# Editing a minibinder against a Sebaldella barstar-domain protein

The starting design is a helical minibinder that lays its third helix across its target, a barstar (barnase inhibitor) domain-containing protein from Sebaldella.

Target sequence, possibly one domain of the protein: MKILSYKPREEKYGFILFSAKFGDRWDSIKEEDHIFIYSSDFEHITESVKSIYPFADPETKEIQEFFDACGMNCIPAVEWSKILIDLYKKEYKDIYLQRFIENFCNWIMDKKSDSDEIMIWGTL

Starting binder: LLEEVAARADALIERNREDYDDEGFRAMRAELLGKRRSGAISDEDAVKWLRKLDFEAAQAARASKRRKRLSRERQ

A model of the two together, with the target as the first chain:
């Protein structure tokens, strides 16, 4: 599992992201394609993720009310496009933070092009 | 100990492919979290099984809600 980081960390908890197609079962999910982001590094992404809520789940039409930092968040590719736009609009003071955000956005763009959704799971 | 919990989690997942049991998934999740806190299972093992459980619960819930919506639309 690849760690995507802004700063060196000794944190235990964070967020795991992985792509999936609608109807996938866990046995079809490849762990080598997952990324891990420490909680303190993910703080730089959280506001942009929360900005898409509430939204309608494309499969059920149910409104997803909020981002759950302690569970599984199923975010479709179209909502990820909105998150990416929001992340690109922000200014980053620190070159290492800017590179972290660029690396994150590039990973998201790559995965969303070949999947229906990208999950965010909180390890807490 | 982990094998027993894993077998029960797998049985719950399989049983609920057609009929989502929200209370069953929440109870199993609470058990895994409790065993993590007590040290009965490692943090690594807890994270592995909680991720699987939460993914499968989400897929089962979505499948159930989709079936209910389609049933209403067929009248």
């Amino acid at each position: 599992m690849k760690i995507l980081s802004y700063k060196p960390r000794e944190e235990k908890y964070g967020f795991i992201l992985f792509s999936a197609k609608f109807g996938d079962r866990w046995d079809s999910i490849k762990e080598e394609d997952h990324i891990f982001i420490y909680s303190s590094d993910f703080e730089h992404i959280t506001e942009s993720v929360k900005s898409i809520y509430p939204f309608a789940d494309p499969e059920t039409k149910e409104i997803q009310e909020f981002f759950d930092a302690c569970g599984m968040n199923c975010i479709p590719a179209v909502e990820w496009s909105k998150i990416l736009i929001d992340l690109y609009k922000k200014e980053y003071k620190d070159i290492y933070l800017q590179r972290f955000i660029e690396n994150f956005c590039n990973w998201i763009m790559d995965k969303k092009s070949d999947s229906d959704e990208i999950m965010i799971w909180g390890t807490l | 100990l982990l094998e027993e919990v894993a077998a029960r989690a797998d049985a719950l997942i399989e049983r609920n492919r057609e009929d989502y049991d929200d209370e069953g998934f929440r109870a199993m999740r609470a058990e895994l979290l409790g065993k993590r806190r007590s040290g009965a299972i490692s943090d690594e093992d807890a994270v592995k099984w909680l991720r699987k459980l939460d993914f499968e619960a989400a897929q089962a819930a979505r499948a159930s809600k989709r079936r209910k919506r389609l049933s209403r639309e067929r009248q």

Midway along that helix, the binder's Arg51, Asp54 and Phe55 meet a largely hydrophobic patch that includes the target's Phe18, Trp26, Met72 and Trp121. Salt bridges lie on either side. All structures and effects here are computed by a predictive model, and none is measured.

Each variant is built on, and compared with, the best design so far. Edited residues are always the binder's, and target residues are marked as such.

## 1. Positions 29 and 66

Problem: Could Arg29 to Phe with Arg66 to Val give the binder a tighter predicted hold?

Solution: No, a looser one. In the second helix, Phe29 cannot make arginine's hydrogen bond to the backbone of target Cys70, and Arg36 loses a backbone bond too. Val66 settles against target Glu59 and Thr60, apparently too little compensation.

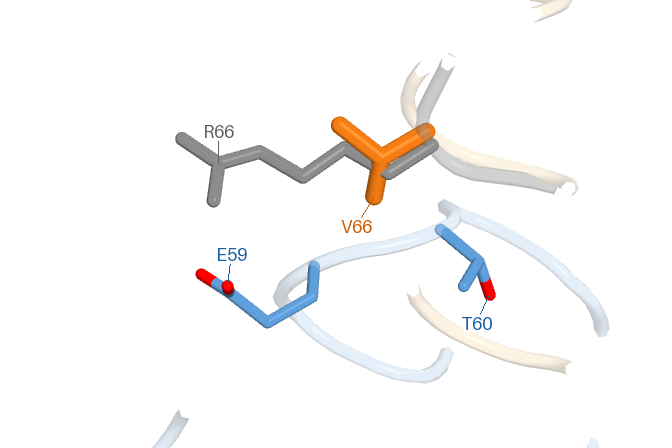
Arg66 to Val beside target Glu59 and Thr60, with the old side chain gray, the new one orange and target residues blue. These views use one predicted model apiece and draw its polar contacts as dashes; the text goes by what most predictions agree on, which may be fewer bonds.

## 2. Positions 62 and 65

Problem: Is predicted binding enhanced by the variant with Arg62 to Ala and Lys65 to Met?

Solution: No, it is greatly diminished. Ala62 gives up salt bridges to target Asp57 and Glu117, Met65 gives up one to target Glu62, and the binder shifts. Removing positive charge from this acidic region probably contributes.

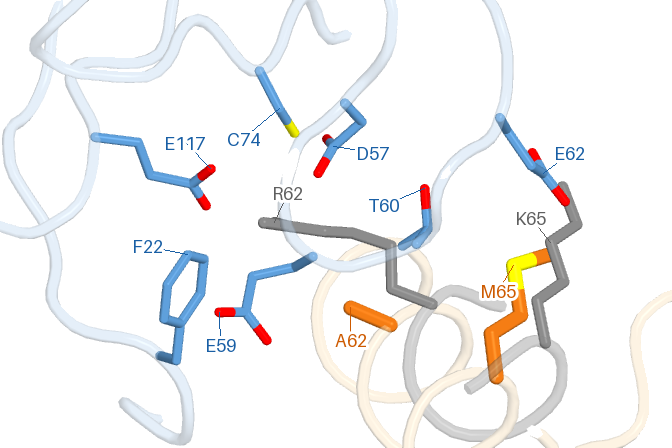
Arg62 to Ala and Lys65 to Met near target Asp57, Thr60, Glu62 and Glu117.

## 3. Positions 14, 56 and 62

Problem: Identify the modelled impact of Glu14 to Asp, Glu56 to Asp and Arg62 to Tyr on binding strength.

Solution: It decreases sharply. The binder adopts a different pose, with Tyr62 on the hydrophobic patch around target Phe18 and the salt bridges of Arg62 gone. Asp56 loses hold of target Arg25 and Trp26, while position 14 makes no steady contact either way.

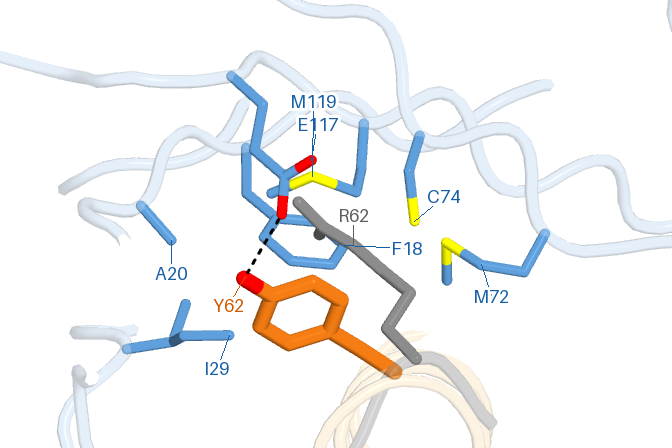
Arg62 to Tyr near target Phe18, Met72 and Glu117, with the old binder laid onto the new pose.

## 4. Position 59

Problem: In the computational model, does Gln59 to Arg tighten or loosen the complex?

Solution: Neither; it is about the same. Arginine keeps the bond to the backbone of target Asp24, adds others at target Lys21 and Phe22, and pairs with target Glu117. The contacts do not explain the lack of gain.

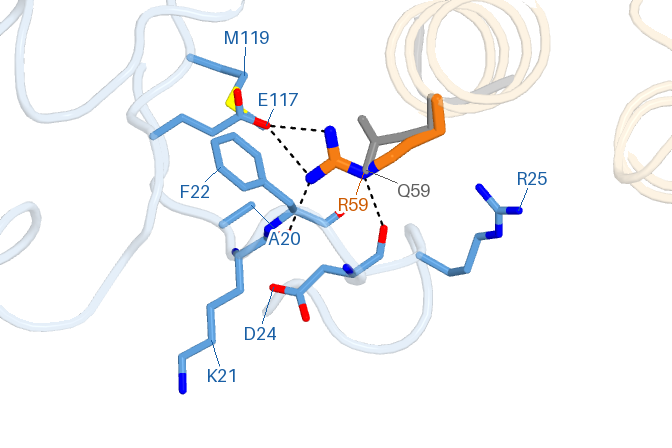
Gln59 to Arg beside target Lys21, Phe22, Asp24 and Glu117.

## 5. Positions 14, 48 and 55

Problem: Could you tell me whether Glu14 to Tyr, Lys48 to Arg and Phe55 to Val improve predicted affinity?

Solution: No, it drops steeply. Phe55 spreads across target Phe18, Ala20, Trp26, Ile29 and Met119, whereas valine reaches only target Trp26 and Trp121 in a shifted pose. Tyr14 and Arg48 find no steady partner, so the missing ring is the likeliest cause.

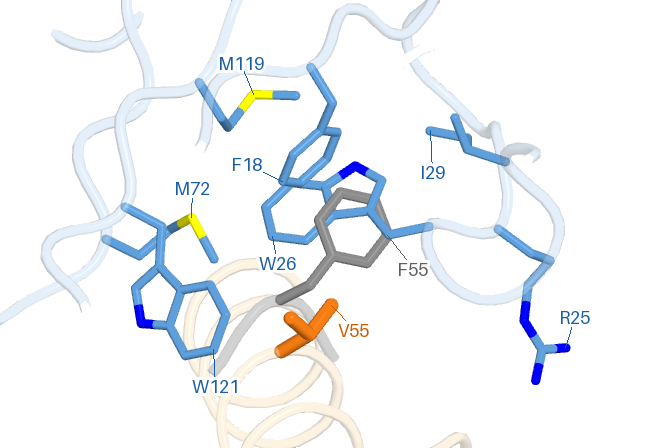
Phe55 to Val among target Phe18, Trp26, Ile29 and Trp121.

## 6. Positions 51 and 65

Problem: Could Arg51 to Leu with Lys65 to Leu tighten the computed hold?

Solution: Yes, and both edits are carried forward. Leu51 keeps contact with target Ile16, Phe18, Trp26 and Trp121, giving up target His34 and a salt bridge to target Glu31. Leu65 still rests against target Thr60 and Glu62, without a salt bridge. Leucine plausibly suits the greasy site at 51 better than a charge does, but neither edit is tested alone.

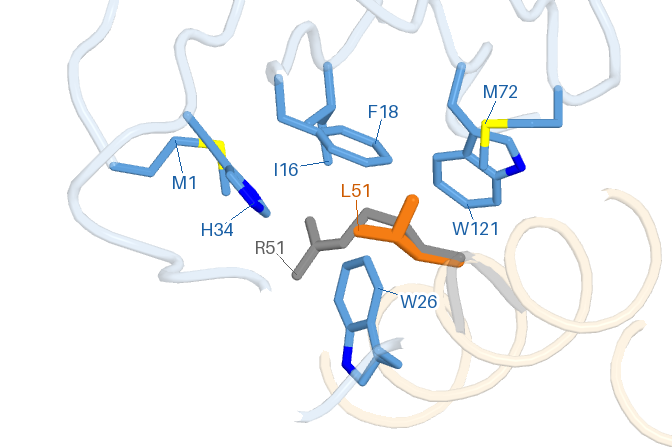
Arg51 to Leu among target Ile16, Phe18, Trp26 and Trp121.

## 7. Positions 54 and 56

Problem: Is modelled binding enhanced by Asp54 to Thr with Glu56 to Asp?

Solution: No, it is much diminished. Thr54 still touches target Met72 and Trp121 but loses the hydrogen bond to the tryptophan. Asp56, a carbon shorter than glutamate, loses the salt bridge to target Arg25. Either loss could matter.

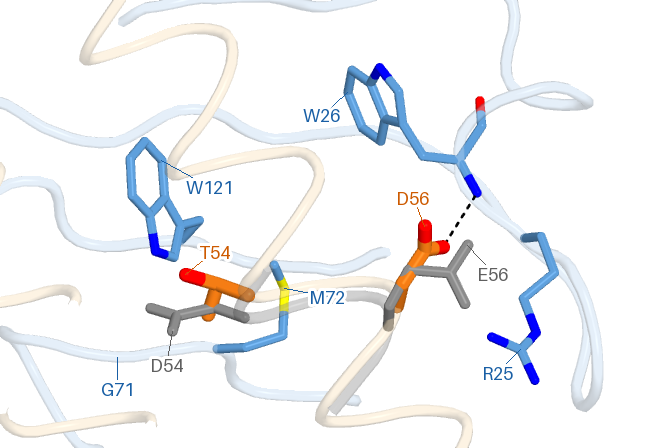
Asp54 to Thr and Glu56 to Asp near target Arg25, Trp26, Met72 and Trp121.

## 8. Positions 50 and 56

Problem: Identify the predicted impact of Leu50 to Tyr with Glu56 to Asp on binding strength.

Solution: It decreases greatly. Tyr50 meets only target Trp121, as leucine does. Asp56 keeps its bond to the backbone of target Trp26 but again misses the salt bridge to target Arg25, suggesting that glutamate's reach matters.

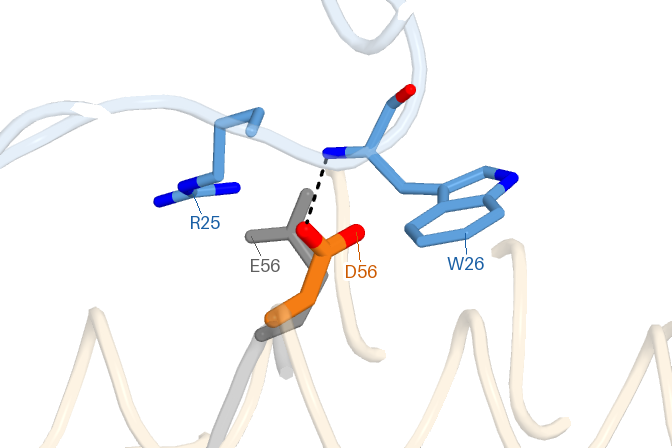
Glu56 to Asp beside target Arg25 and Trp26.

## 9. Positions 50, 55 and 66

Problem: In the model, do Leu50 to Tyr, Phe55 to Trp and Arg66 to Gln tighten or loosen the complex?

Solution: They loosen it considerably. Trp55 keeps most of phenylalanine's neighbours, but the binder shifts and Tyr50 leaves target Trp121. Neutral Gln66 loses a salt bridge to target Glu59. The larger rings may fit poorly, though their share is uncertain.

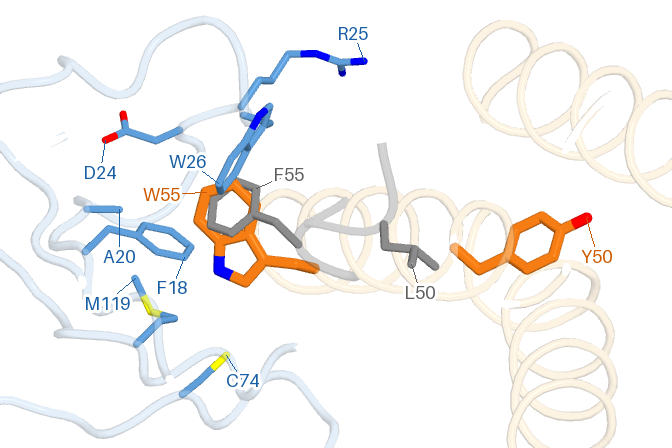
Phe55 to Trp and Leu50 to Tyr, with target Phe18, Arg25, Trp26 and Met119.

## 10. Position 43

Problem: Would you tell me whether Asp43 to Glu improves computed affinity?

Solution: No, it holds about steady. Either acid forms the salt bridge to target Lys12, so this early position in the third helix seems to tolerate both lengths.

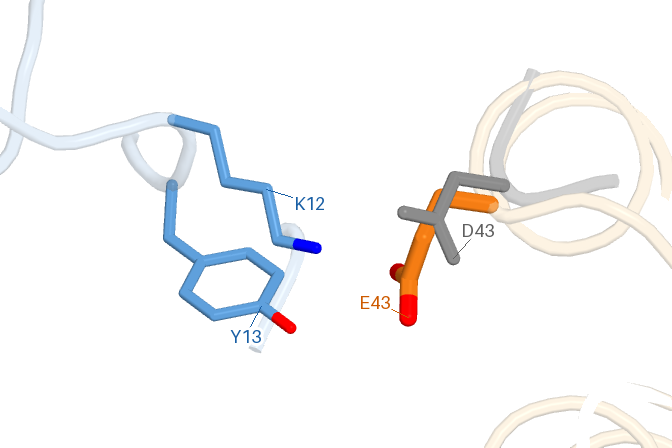
Asp43 to Glu beside target Lys12 and Tyr13.

## 11. Position 54

Problem: Could Asp54 to Phe give a tighter modelled hold?

Solution: No, a far looser one. The ring touches target Trp121 but cannot accept its hydrogen bond, and contact with target Met72 disappears. As the threonine variant hints, this position seems to need that bond despite its hydrophobic neighbours.

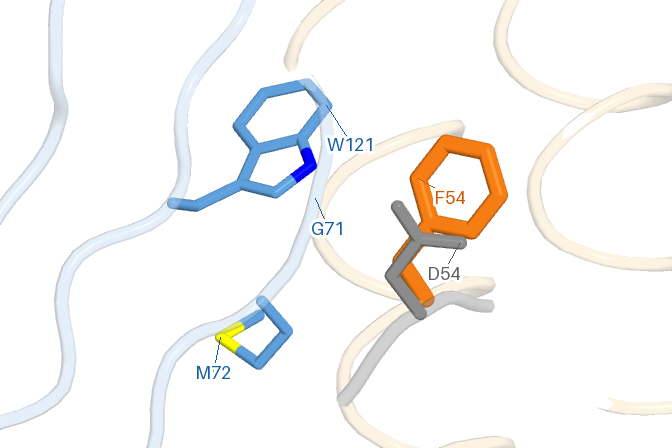
Asp54 to Phe near target Met72 and Trp121.

## 12. Position 61

Problem: Is predicted binding enhanced by the Ala61 to Arg variant?

Solution: Yes, it is enhanced, and the edit is kept. Alanine has no steady partner, while arginine reaches target Glu62. The gain probably comes from this salt bridge, as that glutamate loses its earlier partner when Leu65 replaces lysine.

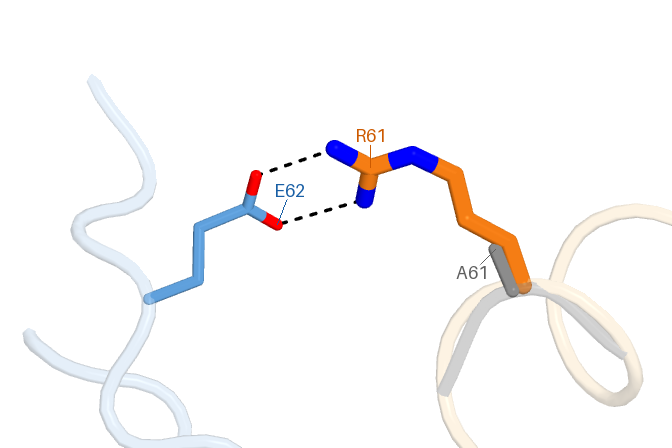
Ala61 to Arg beside target Glu62.

## 13. Positions 52 and 58

Problem: Identify the computed impact of Lys52 to Arg with Ala58 to Gln on binding strength.

Solution: It decreases. Arg52 lies against target Trp26 just as lysine does. Gln58 extends beyond target Met72 to Cys74, but Gln59, Arg62 and Leu65 each lose a contact, so the added bulk may disturb the helix's seating.

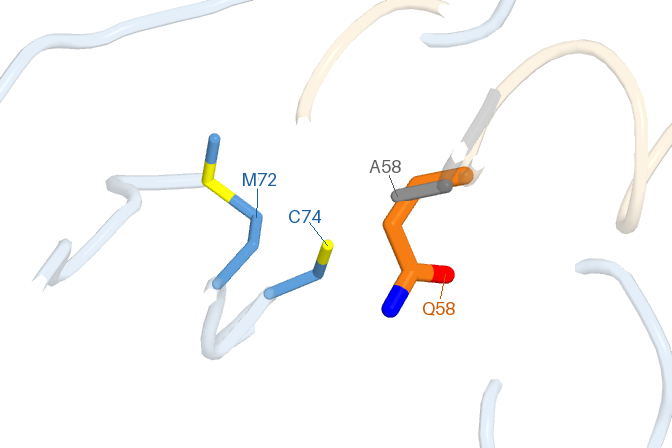
Ala58 to Gln beside target Met72 and Cys74.

## 14. Position 59

Problem: With Leu51, Arg61 and Leu65 in place, does Gln59 to Arg tighten or loosen the modelled complex?

Solution: Neither; it is essentially unchanged. Arginine again engages target Phe22 and Glu117, but Ala58 loses target Met72 and Arg62 loses target Cys74. Gains and losses may cancel.

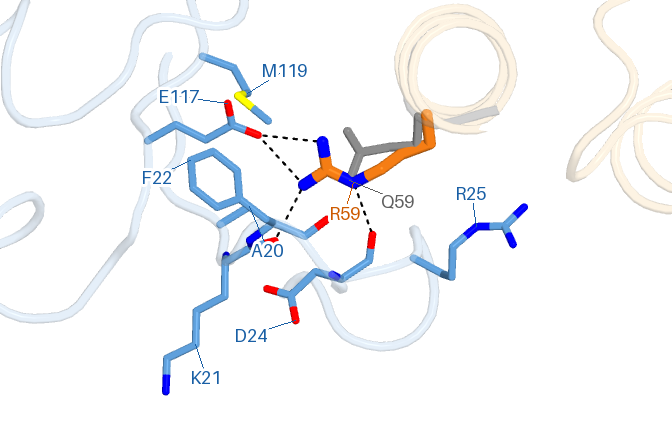
Gln59 to Arg near target Lys21, Phe22, Asp24 and Glu117.

## 15. Positions 14, 17 and 47

Problem: I'd be obliged to know whether Glu14 to Ser, Arg17 to Tyr and Val47 to Tyr improve predicted affinity.

Solution: No, it drops. Loop residue Tyr17 replaces a like-charge encounter with a hydrogen bond to target Arg25, and Tyr47 adds target Ile16 and Thr123 to its contact with target Trp121. Ser14 has no steady partner. These apparent gains do not explain the result, though Ala58, Gln59 and Leu65 lose contacts.

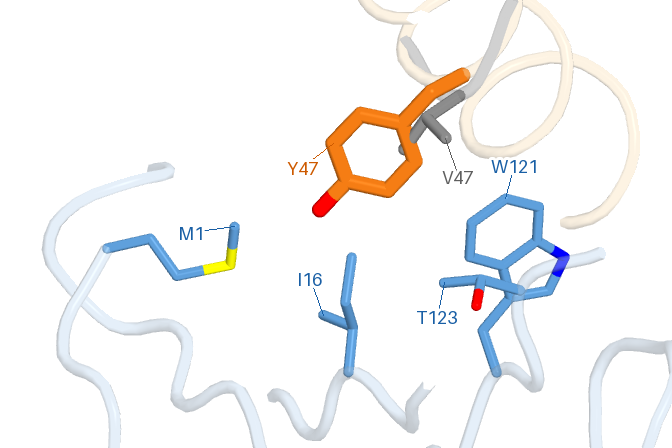
Val47 to Tyr near target Ile16, Trp121 and Thr123.

## 16. Positions 17, 51 and 66

Problem: Could Arg17 to Lys, Leu51 to Tyr and Arg66 to Met tighten the predicted hold?

Solution: No, it is much looser. Lys17 leaves a positive charge beside target Arg25, and Met66 forfeits the salt bridge to target Glu59. Tyr51 adds a hydrogen bond to target His34, but Phe55 loses target Ala20, which may reflect crowding.

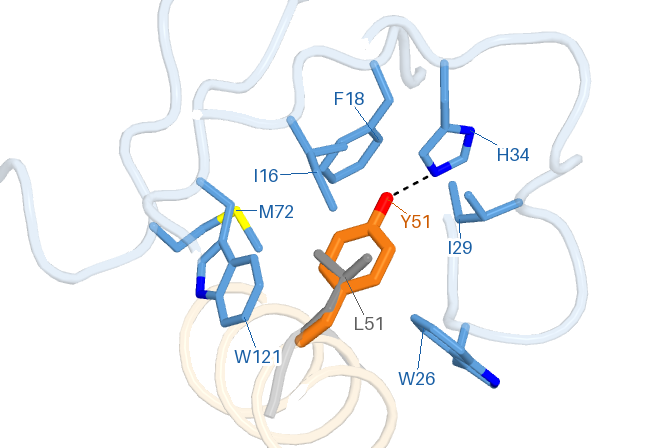
Leu51 to Tyr among target Phe18, Trp26, His34 and Trp121.

## 17. Positions 33, 43 and 59

Problem: Is computed binding enhanced by Leu33 to Gln, Asp43 to Glu and Gln59 to Arg?

Solution: Yes, it is enhanced, and all three are carried forward. In the second helix, Leu33 only grazes target Leu124, whereas glutamine hydrogen-bonds to its backbone. Glu43 pairs with target Lys12 and Arg59 with target Glu117. Those two edits do little singly, which points to Gln33, although the combination may be what counts.

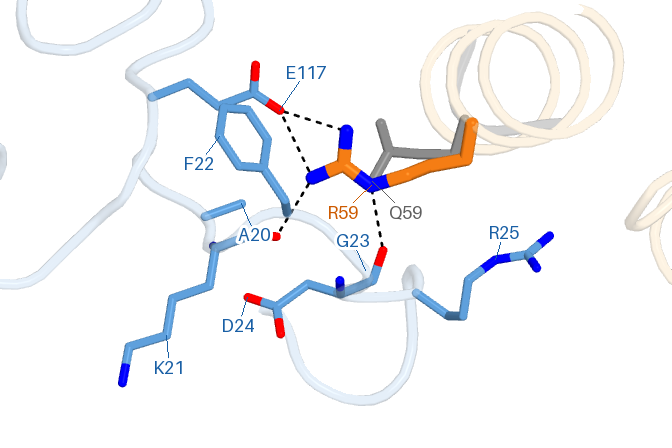
Gln59 to Arg near target Lys21, Asp24, Arg25 and Glu117.

## 18. Positions 55, 62 and 65

Problem: Identify the modelled impact of Phe55 to Pro, Arg62 to Gly and Leu65 to Ile on binding strength.

Solution: It decreases greatly, and the model cannot place the binder reliably. The edits remove the central ring and the arginine that pairs with target Asp57 and Glu117. Proline and glycine also tend to destabilize helices. The role of Ile65 cannot be separated.

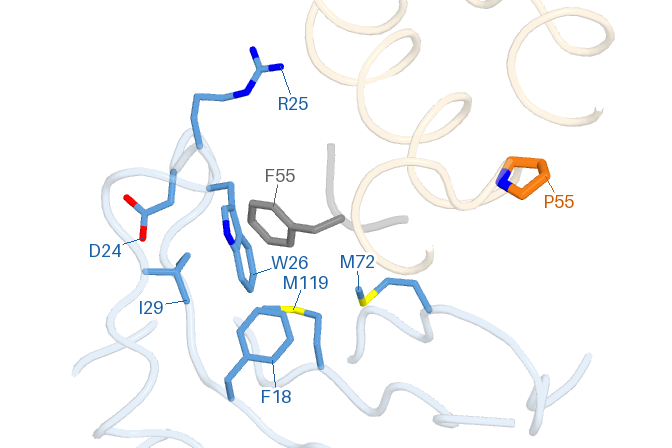
Phe55 to Pro near target Phe18, Trp26 and Ile29, with the variant laid onto the earlier design's pose.

## What this target wants

The best design overall is variant 17, which carries Leu33 to Gln, Asp43 to Glu, Arg51 to Leu, Gln59 to Arg, Ala61 to Arg and Lys65 to Leu. It is predicted to bind far better than the start, with a confidently modelled interface.

Final binder: LLEEVAARADALIERNREDYDDEGFRAMRAELQGKRRSGAISEEDAVKWLLKLDFEAARARRASLRRKRLSRERQ

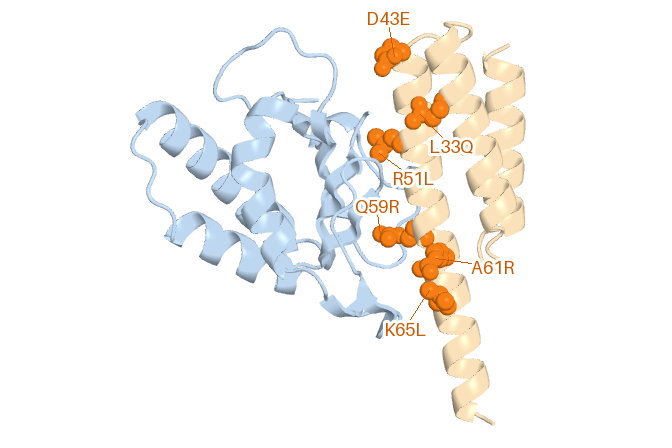
The whole final complex, with the target pale blue, the binder pale orange and side chains that differ from the start as orange spheres.

The predictions favor a closely fitted hydrophobic centre, with the binder's Leu51 and Phe55 against target Phe18 and Trp26, and its Val47 and Leu50 against target Trp121. Beside these, they favor the binder's Asp54 for its hydrogen bond to target Trp121 and its Glu56 for its reach to target Arg25.

Farther along the helix, they favor arginines at binder positions 61, 62 and 66, facing target Glu62, Asp57, Glu117 and Glu59. Leucine serves at 65, either acid at 43, and glutamine or arginine at 59. In the second helix, the binder's Arg29, Gln33 and Arg36 supply hydrogen bonds to the target's backbone.

The predictions disfavor replacing the binder's Asp54. On the less certain evidence of combined edits, they also disfavor replacing its Phe55 or Arg62, shortening Glu56, or putting tyrosine at 47, 50 or 51. Extra contacts alone do not ensure a better predicted hold.